A histidine on the loop leading into a strand marks one edge of this site, which continues across neighbouring helices rich in arginine. The target is the DNA-binding transcriptional regulator BolA from Paracoccaceae, and the binder is a nanobody.

Target: MIKLERTADHIEKTLREAFNPQELEVSDVSEAHRGHSGFQEGGESHFEVRITATHFSGMSRIAQHRAIHAALGRDCIERIHALALTVRGV

Starting nanobody: QVQLQESGGGLVQAGGSLRLSCAASGHTSSLLITGWFRQAPGKEREFVGAIDLRYGSTSYADSVKDRFTISRDNAKNTVYLEMNNLKPEDTAVYYCAATELIIVEVDDEELYDYWGQGTQVTVSS

Co-folded model of the target and the binder:
Amino acid sequence: MIKLERTADHIEKTLREAFNPQELEVSDVSEAHRGHSGFQEGGESHFEVRITATHFSGMSRIAQHRAIHAALGRDCIERIHALALTVRGV
Amino acid sequence: QVQLQESGGGLVQAGGSLRLSCAASGHTSSLLITGWFRQAPGKEREFVGAIDLRYGSTSYADSVKDRFTISRDNAKNTVYLEMNNLKPEDTAVYYCAATELIIVEVDDEELYDYWGQGTQVTVSS
Repeated sequence: MIKLERTADHIEKTLREAFNPQELEVSDVSEAHRGHSGFQEGGESHFEVRITATHFSGMSRIAQHRAIHAALGRDCIERIHALALTVRGV
Repeated sequence: QVQLQESGGGLVQAGGSLRLSCAASGHTSSLLITGWFRQAPGKEREFVGAIDLRYGSTSYADSVKDRFTISRDNAKNTVYLEMNNLKPEDTAVYYCAATELIIVEVDDEELYDYWGQGTQVTVSS
């Protein structure tokens, strides 16, 4: 049986390939948003990312967000409702 | 490639209402969040509220919660700020801002890359 890729695993693989980070954590935090307006059943809607990579050194916060969005690509971004980023340079 | 234009500002008596509009033009299909900010004379610009353009969820600063309502008309590429029970402390220049990013920190003005020119709201006692 072919196992479907989880969105969190796809995000982690993609960001690791794009930035070769020193530190990367990706969490699906969709369950913590249950009961809020706009909650989507089935999970895979709310993600937290913590990433440390040389690429982000000297970048403004908006540039960091743009770089991560560009790496994830439109198809991935369209599946995500919220993306909380903690981004560090080296 | 995205332009934002606020309208609807003016002079209003305390307890009154105004509705501001933020019309977006250009490549607007990429916008994901619109926020409202305001700046009173001599003060730092502060967050008022925001709306997610895909899902319609809203967030508000505590000082305006229950008095202000943000809504959208995606067909017109316009976001509205309906302000009720206005107080003199609501006097400010109101700015709309927009981003193409999925963000959680909707009150962080650094994450918005498109800004309107502002519209003055003056609340007299």

All structures are predicted, and every verdict on binding is computed from them, not measured. Each step mutates the baseline, the best design so far. Numbering is sequential along each chain, with no antibody scheme. Mutated residues belong to the binder, and the residues they contact belong to the target.

Problem: Lysine goes in place of Arg54 in CDR2, and valine in place of Ile102 in CDR3. Arg54 hydrogen-bonds to the target's Ile80 backbone; Ile102 rests against Ile77, Ile80, Ala82 and Leu83. Is predicted binding better?

Solution: Not better; about the same, so the baseline stays. Lys54 loses the hydrogen bond and Val102 covers fewer residues, but its backbone still bonds to His69.

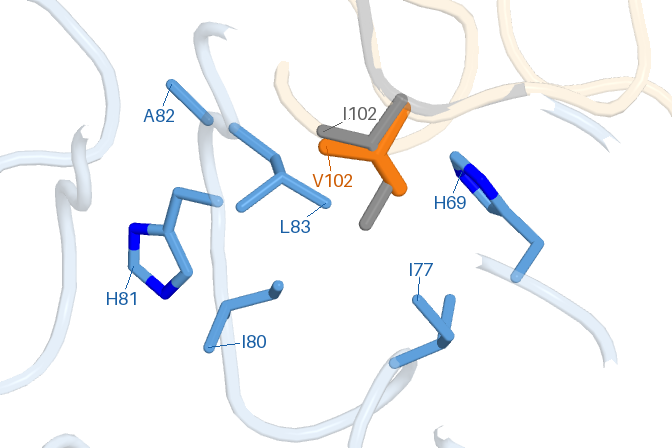
Valine in place of Ile102 near target His69 and Leu83, with the old side chain gray, the new one orange and target residues blue. Throughout, dashed lines are the polar contacts of just the one model drawn; the discussion ignores those that don't recur across predictions.

Problem: Valine in place of Ile102 now comes with alanine in place of Val104, a CDR3 residue lying against target Ala84. Does this hurt predicted binding?

Solution: No, it helps, and both mutations enter the baseline. Ala104 forms a backbone hydrogen bond with Leu83, and binder Glu105 gains one to Leu85. Smaller side chains may let the loop approach the target strand.

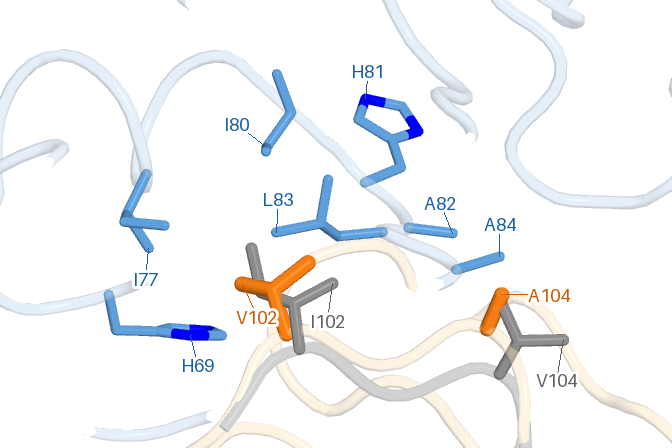
Valine in place of Ile102 and alanine in place of Val104, beside target Ala82, Leu83 and Ala84.

Problem: CDR3 takes isoleucine in place of Leu101, which contacts target Ile62, His65, Arg66 and His69, and asparagine in place of Asp108, which salt-bridges Arg61. Is this neutral for modelled binding?

Solution: No, it's detrimental. Ile101 keeps the same neighbours, but Asn108 only grazes Arg61, and Glu105 loses its Leu85 bond. The missing charge is a plausible cause.

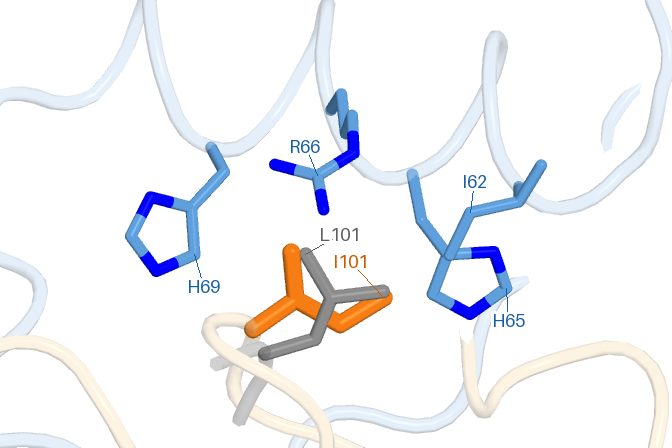
Isoleucine in place of Leu101, with target Ile62, His65, Arg66 and His69.

Problem: Tell me whether tyrosine in place of Ala104, which bonds to target Leu83 and touches Ala84, affects predicted binding.

Solution: It seems to: binding weakens. Tyr104 keeps those contacts and adds His33 and Ala82, yet Glu105 lets go of Leu85. The large ring may shift the adjoining loop.

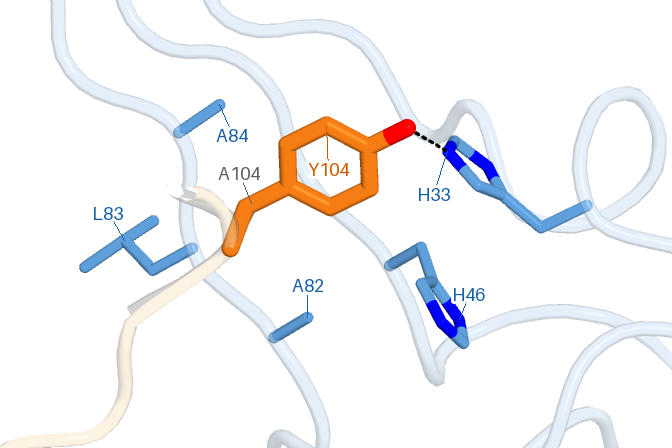
Tyrosine in place of Ala104, with target His33, Ala82, Leu83 and Ala84.

Problem: Tyr55 in CDR2 lies against target His81. Assess whether valine in place of Tyr55 damages modelled binding.

Solution: It does; binding suffers. Val55 hardly reaches His81, and the contacts of Val102 with Ile80 and Glu105 with Leu85 disappear. A broad ring probably covers the histidine better.

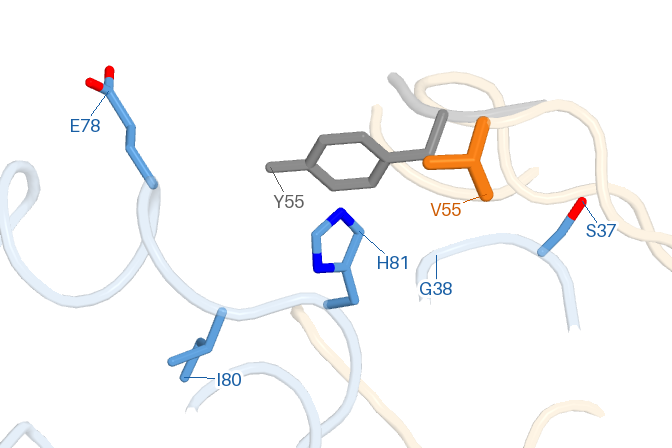
Valine in place of Tyr55, near target Ile80 and His81.

Problem: Asp108 pairs with target Arg61. Is predicted binding better with tryptophan in place of Asp108, or not?

Solution: Not. It's worse. The ring rests on Arg61 but cannot form a salt bridge. As with asparagine, this suggests the position needs negative charge.

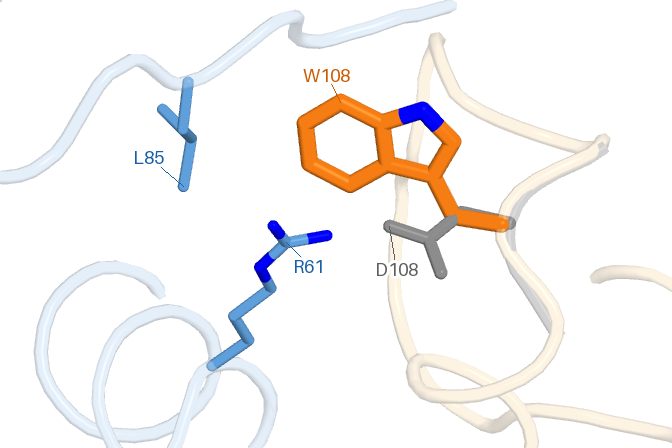
Tryptophan in place of Asp108, with target Arg61 and Leu85.

Problem: Asp52 in CDR2 only brushes target His81. Does arginine in place of Asp52 hurt predicted binding?

Solution: No, it helps, and this becomes the baseline. Arg52 hydrogen-bonds to the His81 backbone, likely because it is a long donor. Binder Val102 gains a backbone bond with Leu83 and Arg54 touches Glu78, although Glu105 releases Leu85.

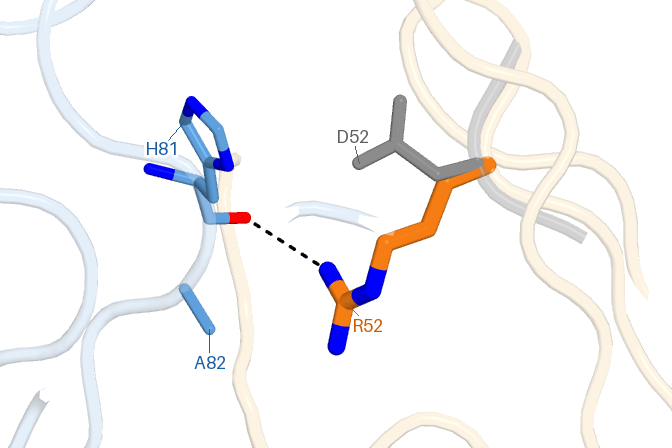
Arginine in place of Asp52, beside target His81 and Ala82.

Problem: Ser57 in CDR2 touches target Ser37. Is threonine in place of Ser57 neutral for modelled binding?

Solution: Yes, about neutral, and it is not kept. Thr57 has no steady contact, and Arg54 loses its Ile80 bond, so neither contact seems essential here.

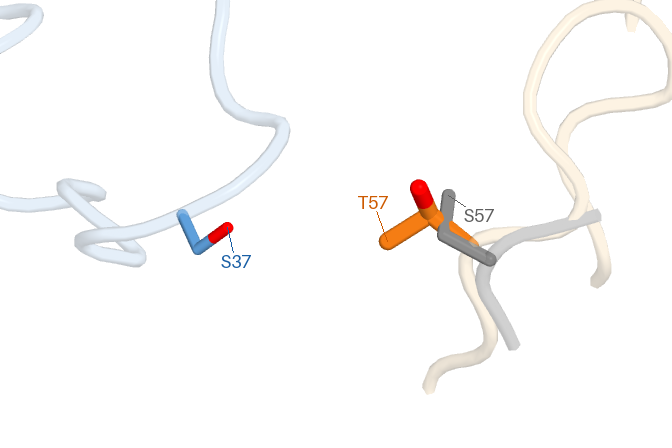
Threonine in place of Ser57, near target Ser37.

Problem: Lysine goes in place of Arg54, which bonds to the target's Glu78 and Ile80 backbone. Proline goes in place of Val102, whose backbone bonds to His69 and Leu83. Tell me whether this affects predicted binding.

Solution: It seems to: binding weakens greatly. Lys54 scarcely meets Glu78. Pro102 loses the His69 bond and its contacts with Ile80, His81 and Ala82. Proline has no backbone NH to donate, a likely contributor.

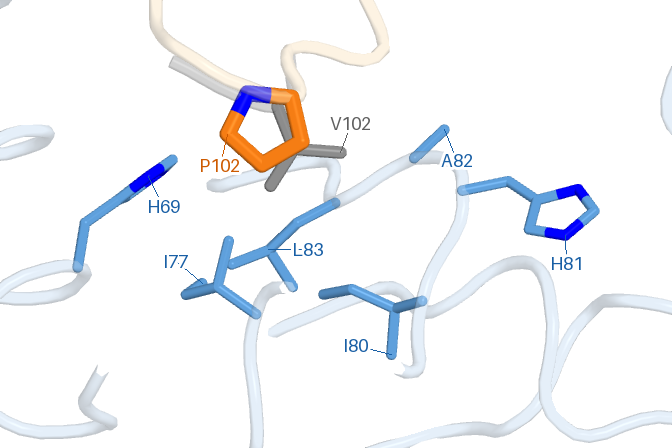
Proline in place of Val102, with target His69, Ile77 and Leu83.

Problem: Phenylalanine goes in place of Ser57, next to target Ser37, and threonine in place of Val102, nestled among Ile77, Ile80 and Ala82. Assess whether this damages modelled binding.

Solution: It does; binding suffers. Phe57 meets Gly38 and His81, Thr102 adds a bond to the His81 backbone, and binder Tyr55 gains one to Glu78 while Arg54 loses its Ile80 bond. A hydroxyl may fit the greasy patch poorly, but either mutation could be responsible.

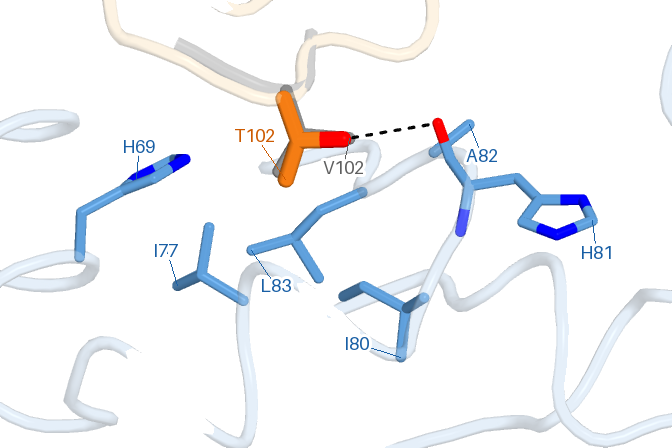
Threonine in place of Val102, among target His69, Ile77, Ile80 and His81.

Problem: Lysine in place of Arg54, beside target Glu78, joins arginine in place of Glu110 and leucine in place of Asp113. These CDR3 acids pair with Arg61 and Arg66, respectively. Is predicted binding better?

Solution: No, it's worse. Both salt bridges vanish, Lys54 holds only the Glu78 backbone, and Val102 loses several contacts. Adding positive charge opposite an arginine-rich helix is probably unfavorable.

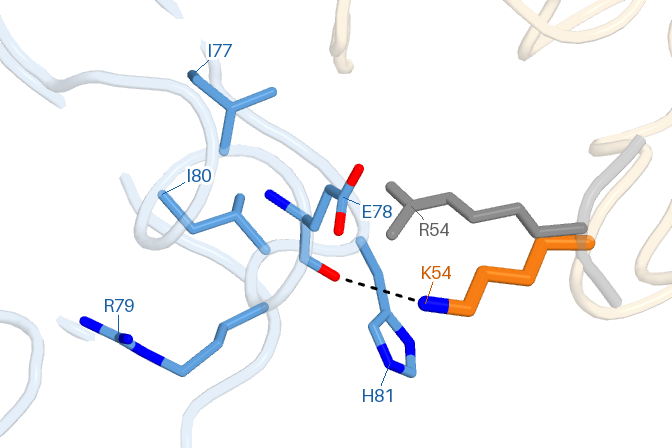
Lysine in place of Arg54, near target Glu78 and Ile80.

Problem: Tryptophan goes in place of Arg52, bonded to the target's His81 backbone, and isoleucine in place of Leu101, against His65, Arg66 and His69. Does this hurt predicted binding?

Solution: Yes, badly. Both new residues keep those contacts, but Arg54 loses its Ile80 bond and Val102 its His69 bond. The altered shapes may displace their neighbours; neither mutation is tested alone.

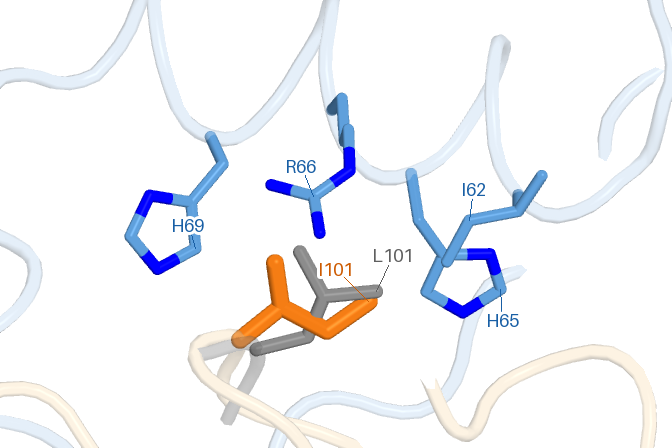
Isoleucine in place of Leu101, facing target His65, Arg66 and His69.

Problem: Lysine goes in place of Leu32, a CDR1 residue with no steady contact, and in place of Arg54, which holds the target's Glu78 and Ile80 backbone. Is this neutral for modelled binding?

Solution: No, it's beneficial, and both are carried forward. Each lysine salt-bridges Glu78. Earlier Lys54 variants lack this bridge, so the two may work together.

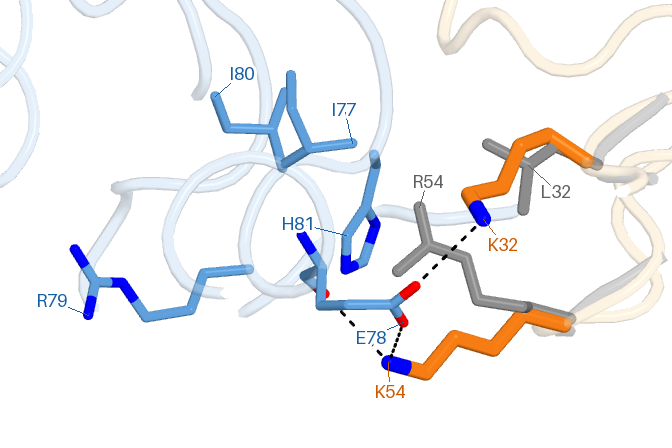
Lysines in place of Leu32 and Arg54, around target Glu78.

Problem: Threonine goes in place of Ser57, touching target Ser37, and proline in place of Ile103, a CDR3 residue skimming His65, Ala82 and Leu83. Tell me whether this affects predicted binding.

Solution: It doesn't appear to, so the baseline stands. Thr57 bonds to the Ser37 backbone, while Pro103 stays marginal. Losses elsewhere, including binder Glu110's bridge to Arg61, may offset the gain.

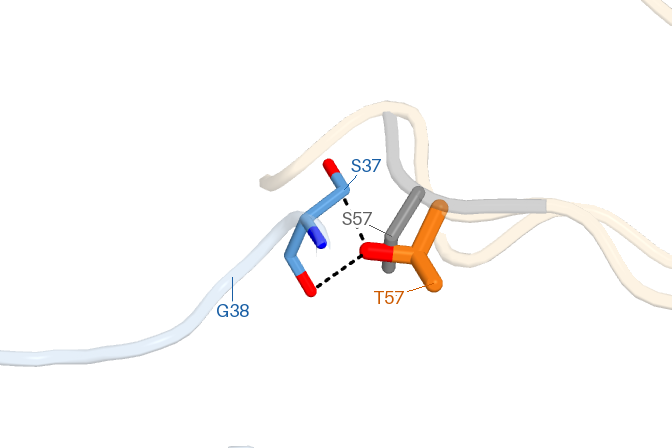
Threonine in place of Ser57, with target Ser37 and Gly38.

Problem: Aspartate goes in place of Ser30 in CDR1, which has no steady partner, proline in place of the lightly engaged Ile103, and glutamate in place of Asp113, paired with target Arg66. Assess whether this damages modelled binding.

Solution: It doesn't; binding improves, and all three join the baseline. Asp30 salt-bridges Arg74, and Glu113 keeps its bridge while also lying against Arg66. These contacts plausibly outweigh Glu110's lost bridge to Arg61, though no mutation can be credited alone.

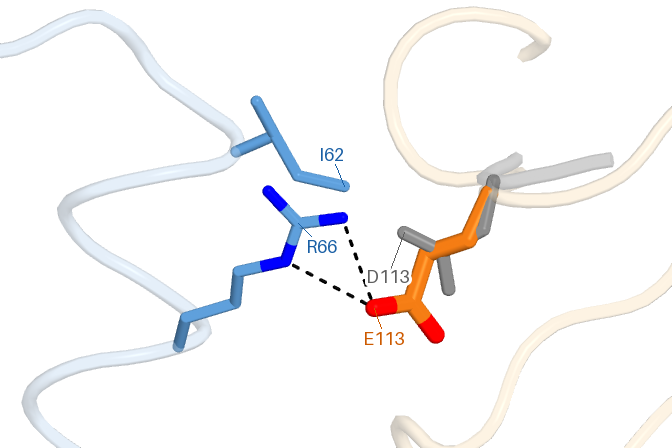
Glutamate in place of Asp113, with target Ile62 and Arg66.

Problem: Histidine goes in place of Lys32, paired with target Glu78, and arginine in place of Pro103, which makes only glancing contacts. Is predicted binding better, or not?

Solution: Not. It's much worse. The mostly uncharged His32 loses the bridge, and Arg103 barely reaches Leu83. Binder Glu110 takes over from Glu105 at Arg61. Lost charge pairing and a changed loop shape could both matter.

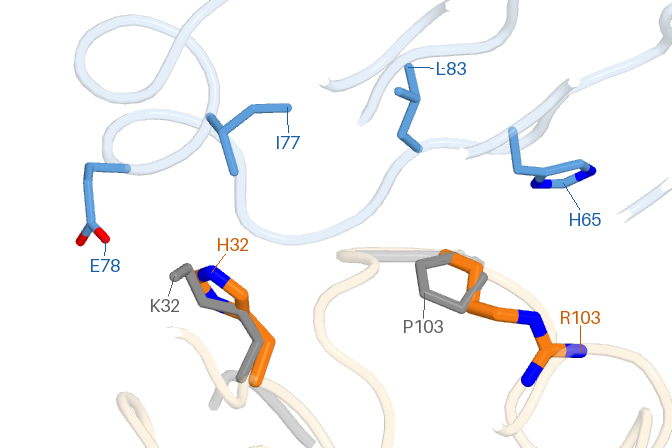
Histidine in place of Lys32 and arginine in place of Pro103, with target His65, Glu78 and Leu83.

Problem: Tyrosine goes in place of Asp30, paired with target Arg74, and alanine in place of Leu101, spanning His65, Arg66 and His69. Does this hurt predicted binding?

Solution: Yes, severely. Tyr30 touches Arg74 without a salt bridge, and Ala101 reaches only His69. The loss probably reflects both missing charge and less coverage of the helix.

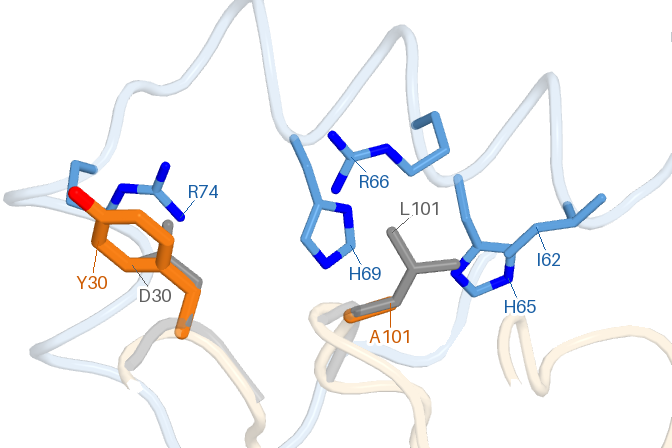
Tyrosine in place of Asp30 and alanine in place of Leu101, with target His65, Arg66, His69 and Arg74.

Problem: CDR3 takes aspartate in place of Glu110, now barely engaged, and valine in place of Leu111, which rests on target Arg61 and His65. Is this neutral for modelled binding?

Solution: No, it's detrimental. Asp110 remains peripheral, while Val111 retains only His65. Valine is probably too short to span both residues.

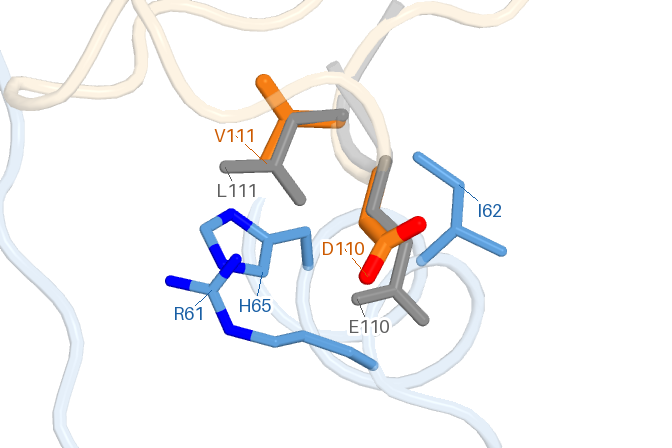
Aspartate in place of Glu110 and valine in place of Leu111, near target Arg61, Ile62 and His65.

Problem: Leucine goes in place of Glu105, paired with target Arg61, and asparagine in place of Glu113, paired with Arg66. Tell me whether this affects predicted binding.

Solution: It seems to: binding weakens. Leu105 makes no steady contact and Asn113 very little. Binder Glu110 regains its Arg61 bridge, apparently too little compensation for removing both acids.

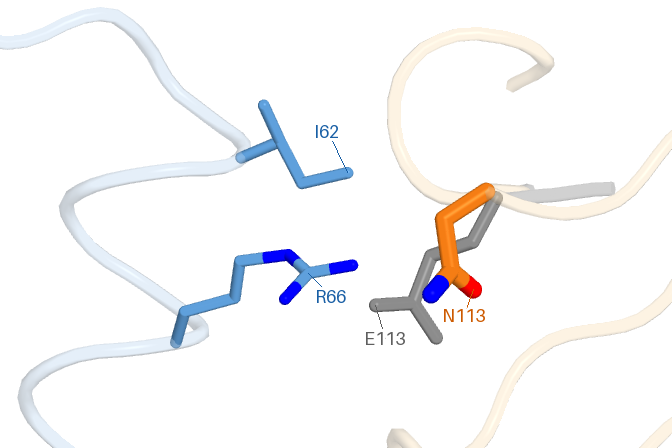
Asparagine in place of Glu113, with target Ile62 and Arg66.

The best design carries Asp30, Lys32, Arg52, Lys54, Val102, Pro103, Ala104 and Glu113. Its modelled interface is confident, and it is predicted to bind far better than the starting nanobody.

Final nanobody: QVQLQESGGGLVQAGGSLRLSCAASGHTSDLKITGWFRQAPGKEREFVGAIRLKYGSTSYADSVKDRFTISRDNAKNTVYLEMNNLKPEDTAVYYCAATELVPAEVDDEELYEYWGQGTQVTVSS

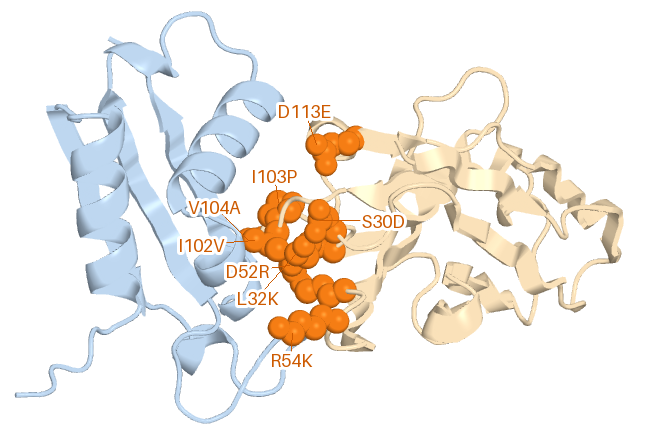
The final complex, with the target pale blue, the binder pale orange and side chains that differ from the start as orange spheres.

The predictions favor a binder that matches this target's charges: acids at binder positions 105 and 108 for Arg61, at 113 for Arg66 and at 30 for Arg74, with lysines at 32 and 54 for Glu78. Around target His81, they favor arginine at 52 to reach the backbone and tyrosine at 55 to cover the ring.

In CDR3, the models prefer leucines at 101 and 111 against the helix, a compact hydrophobic residue at 102 whose backbone can bond to target His69, and a small residue at 104 beside the strand. Position 57 tolerates threonine, and 103 tolerates proline. The predictions advise against removing the paired charges, shortening the leucines or Tyr55, adding bulk at 104, or putting proline at 102, though several of these warnings rest on mutations tested only in combination.